# Shaping a minibinder against an F5/8 type C domain

The target was an F5/8 type C domain-containing protein from Archelosauria.

Target sequence: MRKSHCRWQRIPKGNHPTGNESLPRGPGKSSPASTSPSSAPSLPFLQVFFGNVDATEVKDNRFNPPIIARYIRLHPTHYSIRTTLRMELIGCDLNSCSMPLGMENKSISNQQISASSYSENMFSSWAPSQARLNLQERSNAWKPKVNSPNEWLQVDFEKIMRVTGIVTQGAKNIFSNMFVKEFAVSSSQDGSRWTPVLQDGEEKIFKGNQNHFSTVVNSLDPPLFARYLRIHPRRWQNHIALRTEFLGCDTQQTY

Starting binder: DEDDILIIKIDDNGEGILKNYKYDDDIDELIVIYKGKTYTLKPDAEEDIIDNEDDSVEIKLDDEYKLILSMTDDGDLKAKVEEIKKKN

Computed backbone of the complex, before any changes:
Amino acid sequence: MRKSHCRWQRIPKGNHPTGNESLPRGPGKSSPASTSPSSAPSLPFLQVFFGNVDATEVKDNRFNPPIIARYIRLHPTHYSIRTTLRMELIGCDLNSCSMPLGMENKSISNQQISASSYSENMFSSWAPSQARLNLQERSNAWKPKVNSPNEWLQVDFEKIMRVTGIVTQGAKNIFSNMFVKEFAVSSSQDGSRWTPVLQDGEEKIFKGNQNHFSTVVNSLDPPLFARYLRIHPRRWQNHIALRTEFLGCDTQQTY
Amino acid sequence: DEDDILIIKIDDNGEGILKNYKYDDDIDELIVIYKGKTYTLKPDAEEDIIDNEDDSVEIKLDDEYKLILSMTDDGDLKAKVEEIKKKN
């Protein structure tokens, strides 16, 4: 199991508790969650050790912030069921491949972000480097020079990444809420040849924002594997303005 | 804010200014008063709001006039009413 995503070879937990166990009260509790608080043996042990064991699976384990929890699962532990289920396998490098790739925290440098054009004047610049999610500056987004479906914003990840999501956000100018309502995506491995993301053989149109401040997440399924991505606005309110983040993980496809 | 409506009065020269405008506030309406007429503008309206490259914003008031908004270096909101050129 290569780095998959998470989730899965979960251990049923039947036998690696440790520590704090006084637990569960009864089986059969059909509804889980809201359960009492006490049902928490709590989480803390969910992660239990993955018992190195094999048998247990799995080491790939699970959940971040490790341990990952969530669930409860269920847990059989007091039920005599046991390892039978072994379906989910754990991974280590990434649980879900949906980490921010670096627009907001600036690990993607300004030089890695480019665009077809951008607006600027003596006192402000809506440059591609301003297209960072949640940027709090006066010119806090990329804004191209004109409103045209031929404009695009590009990021160079500098290596092939597995991209699983795109987050978009608009911006505000004086009394004008600006945001991209729909967009298309294309990807490239070399920066020269571009492959559009398609759905049923036609350009896929992603639904973007409906206001200037909220973020909207679009999943990419299947994921894109690419070094370069472009976002191509197709519909917008007032003016194209875009802040963005990309979700994904490094790809390590070695077999 | 409980009161998200701003009012600006345009003088006979077609100019107005609103001091202490907070750019970051979400404003629901801007009421513009010019030569006895009142116009109510909304930033989310589908009307033609044009964002210019110099960050000024143009909004159509009626068939004869448009409003141009910009910020001064002192942080005030400046408004100017201009005639819309007829298409011919």

Every structure here was computed, and every effect on binding is a prediction rather than a measurement.

## Around target F175 and N238

The first mutant was L41F+A45S+E53L+L69R. In the starting binder, L41 lay against target F175 and L69 against I174 and F175. The A45 backbone hydrogen-bonded to target Q237, while E53 made a salt bridge with target K145 and a backbone hydrogen bond to N121. The modelled interface deteriorated, and the binder could not be placed reliably. An arginine beside hydrophobic target residues was a plausible cause, but no mutation was tested alone.

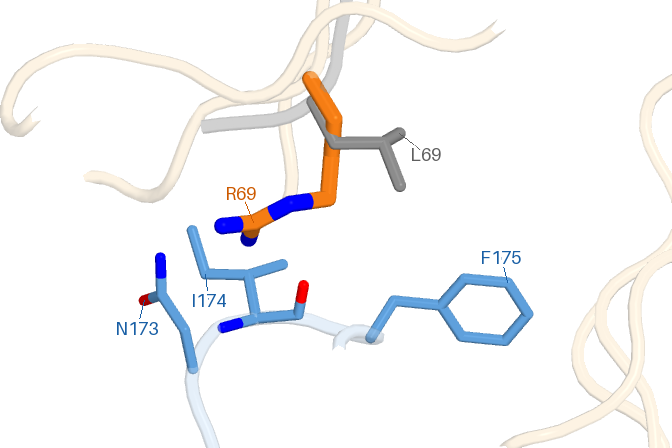
L69R, overlaid on the earlier pose near target I174 and F175, with the old side chain gray, the new one orange and target residues blue. Throughout, dashed lines are the polar contacts of just the one model drawn; the discussion ignores those that don't recur across predictions.

Next came I49M, at a loop position resting on target S176 and N238. The modelled interface held about level, so the starting design remained the running best. Methionine reached target F175, kept S176 and hydrogen-bonded to N238 through its backbone, apparently an even trade.

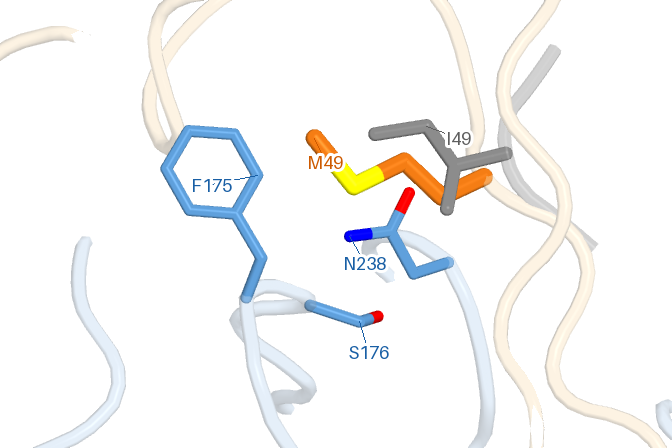
I49M beside target F175, S176 and N238.

P43I replaced a loop proline that leaned on target F175. With it, the modelled interface deteriorated, leaving no dependable pose. Isoleucine is also hydrophobic, so the proline may have contributed through its ring shape or its restraint on the backbone.

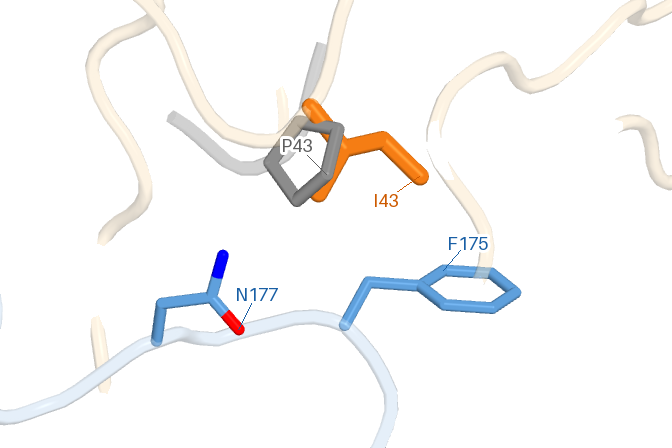
P43I near target F175 and N177.

In Y21F+L41F+P43L+E53I, the binder's Y21 had no lasting target contact, L41 and P43 both met target F175, and E53 engaged target N121 and K145. Here the modelled interface deteriorated sharply, and no clear binding arrangement emerged. Larger side chains might have crowded F175, though the blame could not be assigned.

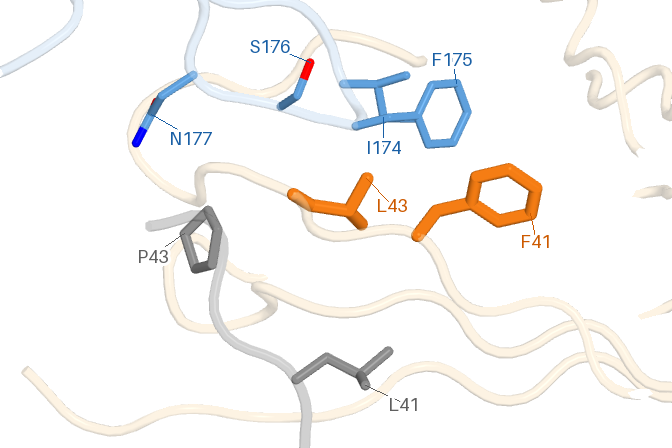
P43L and L41F around target I174, F175, S176 and N177.

E46D shortened a loop glutamate that only grazed target Q237. The modelled interface fared about the same, and the mutation was set aside. Aspartate hydrogen-bonded to Q237, and the backbone at binder P43 and D44 gained bonds to target N238 and Q237. Contacts lost by binder Y23 and V57 may have offset those gains.

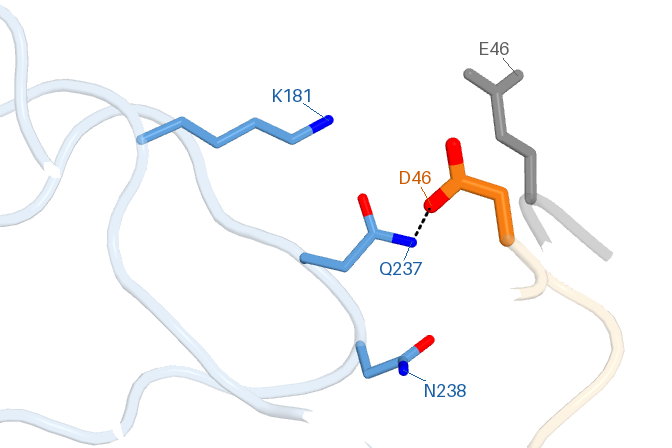
E46D with target K181, Q237 and N238.

I49M+D51N revisited the isoleucine on target S176 and N238 and also changed a strand aspartate, which hydrogen-bonded to target N173 and S176 and sat against M178 and H239. The modelled interface improved, and this mutant became the running best. N51 kept the aspartate's partners, M49 added target F175, and binder D48 gained a hydrogen bond to target Q237, although Y23 lost its bond to target N173 and L69 left F175. Since I49M alone had been neutral, D51N probably mattered, by itself or together with methionine. An amide can keep hydrogen bonds while costing less to bury than a charge.

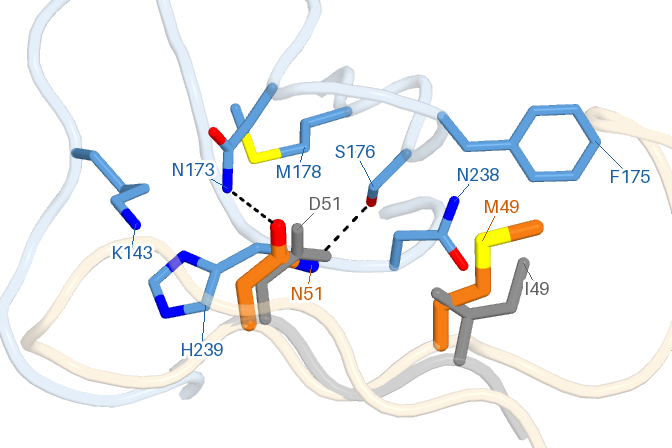
D51N and I49M among target N173, F175, S176, M178, N238 and H239.

On that background, I27P changed another loop residue touching target F175. The modelled interface improved again, and the proline was carried forward. P27 still met F175, but its neighbours rearranged: binder Y21 settled on target I174, D26 on target K172, and Y23 shifted from target N173 and I174 toward E137. Proline probably helped by reshaping or stiffening the loop.

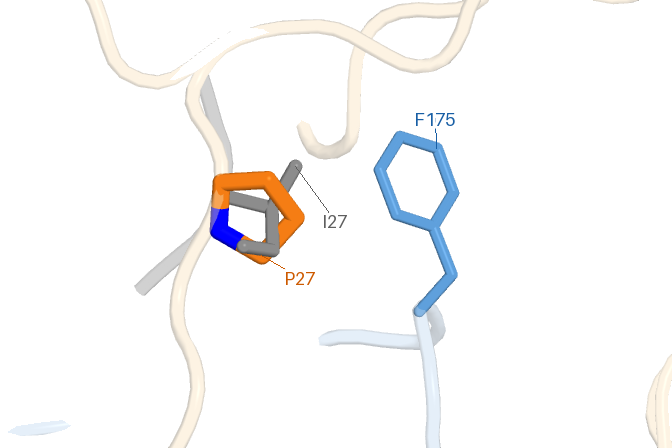
I27P beside target F175, with the old binder overlaid on the new pose.

What about M49G, which removed the side chain spanning target F175, S176 and N238? The modelled interface deteriorated severely, and the binder's placement became uncertain. Glycine presumably left a gap and loosened the loop.

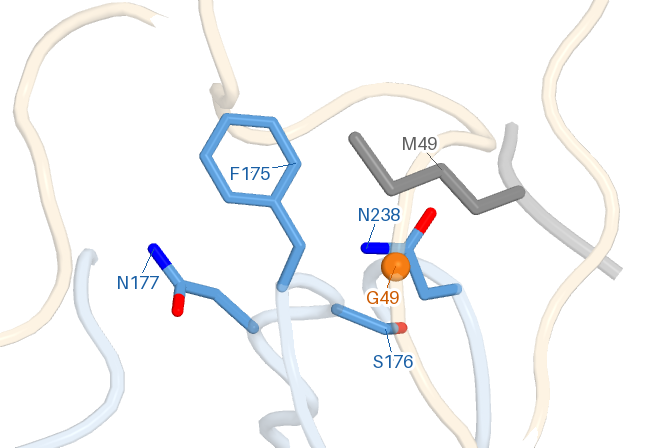
M49G, overlaid on the earlier pose, near target F175, S176 and N238.

M49V put a short, branched side chain in place of that same methionine. It too made the modelled interface deteriorate greatly. Valine touched only target N238, and binder Y21 and D26 lost their hold on target I174 and K172, though I59 gained target F175. Isoleucine, also branched, had matched methionine in the starting design, so insufficient reach seemed likelier than branching as the cause.

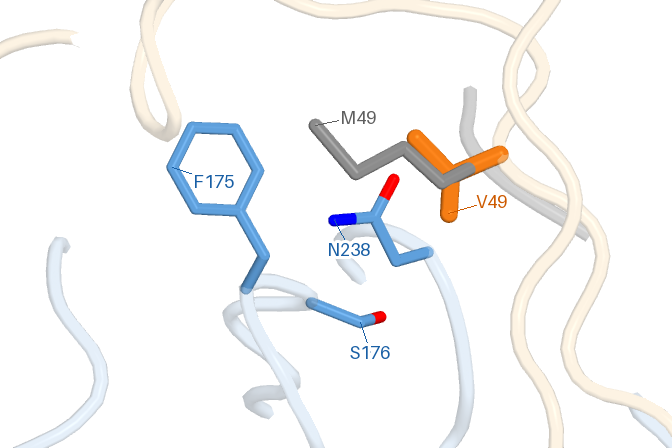
M49V with target F175, S176 and N238.

## Beside target R138 and I174

Y23F removed the hydroxyl from a tyrosine that lay along target E137 and R138 and whose backbone hydrogen-bonded to K172. Small as the change was, the modelled interface deteriorated steeply. Phenylalanine kept only the R138 contact. The hydroxyl may have helped orient the ring on this polar surface, but it had no hydrogen bond to the target in the running best, so the contacts did not fully explain the loss.

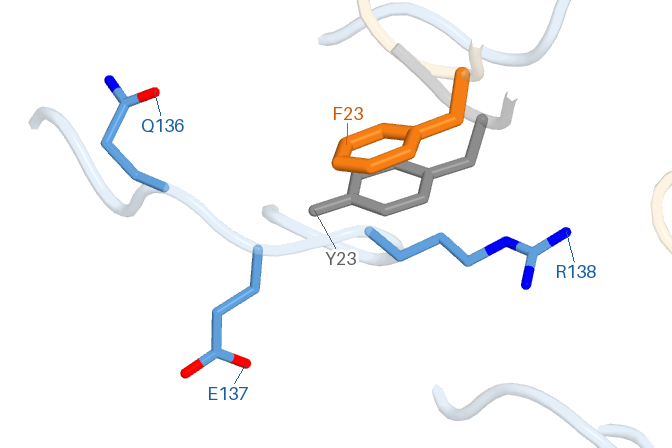
Y23F next to target Q136, E137 and R138.

S70A altered a strand serine that just brushed target I174. This left the modelled interface essentially unchanged, and serine stayed. Alanine was equally peripheral, and a new contact between binder L77 and target I174 brought no evident benefit.

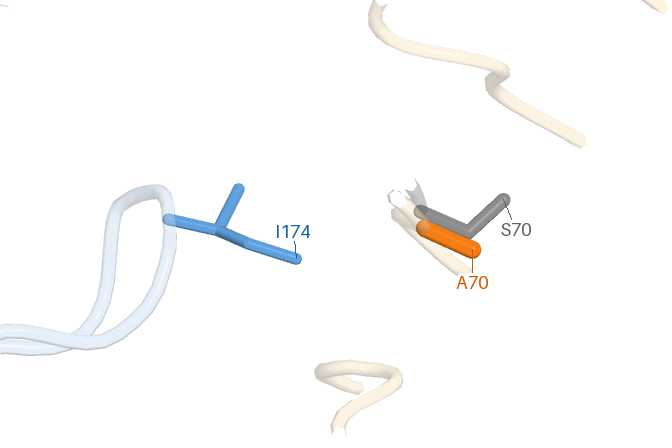
S70A near target I174.

## From target W126 across to I174 and R138

D55E lengthened an aspartate that hydrogen-bonded to target N121, S124 and W126, formed a salt bridge with K143 and bonded to N173 through its backbone. The result was a large deterioration of the modelled interface. Glutamate retained S124, W126 and N173 but lost N121 and K143, while binder D44 gained a bond to target N177. The extra methylene probably pushed the carboxylate out of register with this polar site.

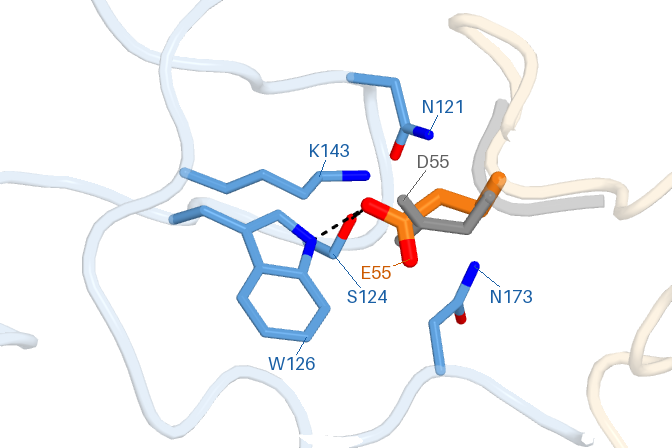
D55E among target N121, S124, W126, K143 and N173.

Y21T+P43R+M49A+D55G changed that same aspartate, along with Y21 on target I174, P43 on target F175, and M49 across target F175, S176 and N238. The modelled interface deteriorated badly, with no trustworthy pose to inspect. This agreed with earlier losses at binder positions 43, 49 and 55, and probably reflected damage to both packing and hydrogen bonding.

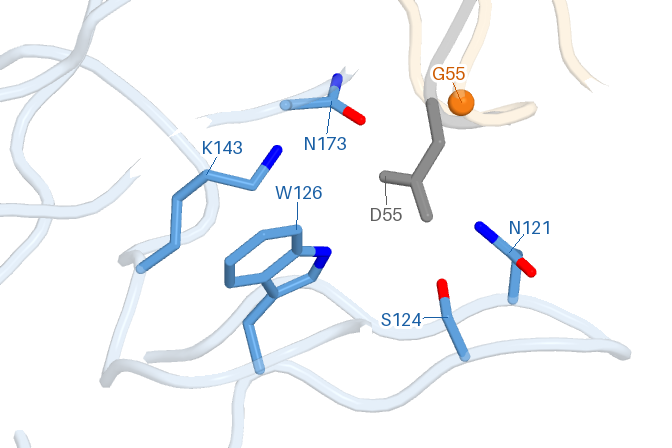
D55G, overlaid on the earlier pose, with target N121, S124, W126, K143 and N173.

D54Y+L69F+S70Q+L77F followed. Binder L69 rested on target I174, which S70 and L77 only skimmed, and D54 lightly touched target N121. Again the modelled interface deteriorated heavily, and the binder found no settled position. Every replacement was bulkier, so crowding at the interface or within the binder was a reasonable guess.

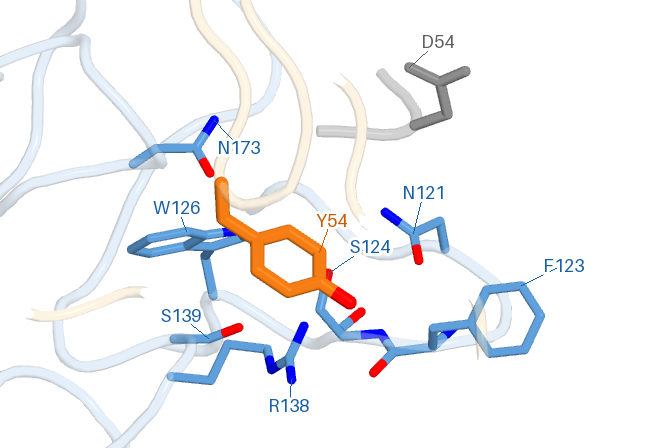
D54Y, overlaid on the earlier pose, near target N121, F123, W126 and R138.

In D25W+P43N+V57F+L69K, the original D25 bonded through its backbone to target K172, P43 met target F175, V57 met target I174 and S176, and L69 shared I174. The modelled interface deteriorated far below the running best, and no pose was convincing. Bulk and charge beside I174 could have been responsible, as could losing P43.

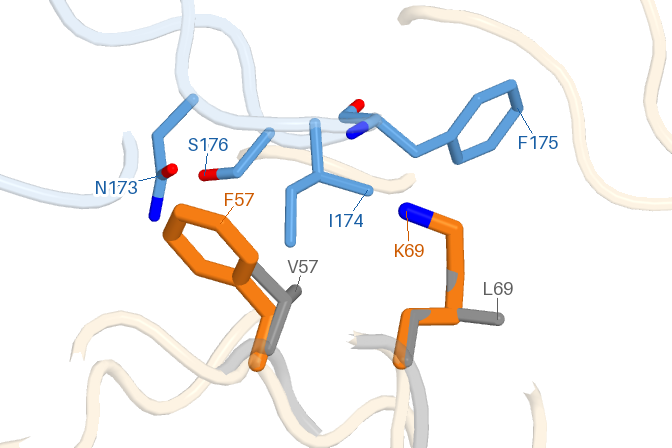
V57F and L69K, overlaid on the earlier pose, around target N173, I174, F175 and S176.

L6I+E46D+M71L+G75D changed a strand methionine lying on target I174, together with binder residues that had no persistent target contact. The modelled interface improved, giving a new running best. L71 kept I174 and added packing and a backbone hydrogen bond to target R138. Binder D73 formed a salt bridge with that arginine, and V57 reached target N173. I6, D46 and D75 still made no steady contact, which suggested M71L as the cause, but it was never isolated and the others could have acted indirectly.

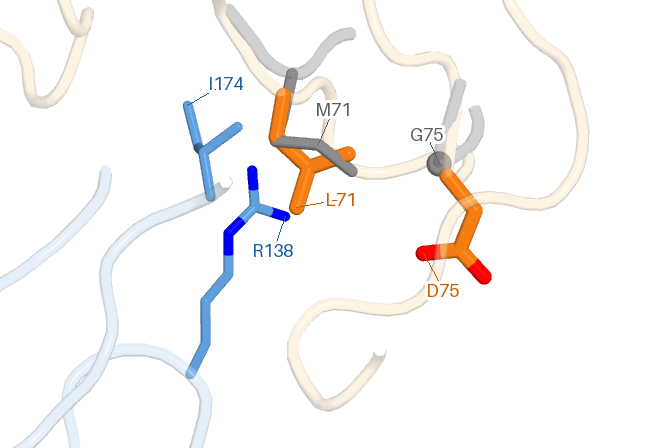
M71L and G75D with target R138 and I174.

## The whole interface

That mutant was the best overall, and its modelled interface was confidently placed and greatly improved over the start. It carried L6I+I27P+E46D+I49M+D51N+M71L+G75D.

Final binder: DEDDIIIIKIDDNGEGILKNYKYDDDPDELIVIYKGKTYTLKPDADEDMINNEDDSVEIKLDDEYKLILSLTDDDDLKAKVEEIKKKN

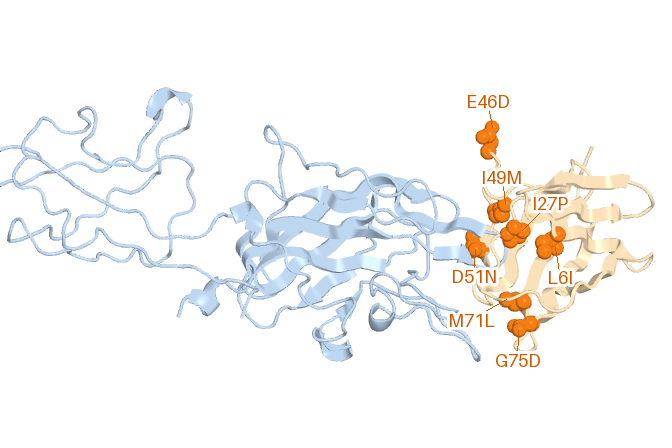
The final complex, with the target pale blue, the binder pale orange and the side chains that differ from the start as orange spheres.

So what did this target want from a binder? The predictions favored a fitted hydrophobic cradle around target I174 and F175. Binder P27, L30, L41, P43 and M49 surrounded F175, while Y21, V57, L69 and L71 covered I174. Proline was preferred to isoleucine at both 27 and 43, and position 49 needed a hydrophobic side chain longer than valine.

Around that cradle, the predictions favored precisely sized polar groups on the binder: asparagine at 51, alongside M49, facing target N173 and S176; aspartate at 55 facing target N121, S124 and W126; and tyrosine at 23 against target E137 and R138. Binder residues 71 to 73 also engaged R138, through backbone hydrogen bonds and the acidic side chain of D73.

The changes to avoid, by these predictions, were shrinking M49, replacing P43, lengthening D55 and removing the hydroxyl of Y23. Extra bulk or charge at binder positions 41, 57 and 69 also looked unfavorable, though that evidence came only from combined mutations.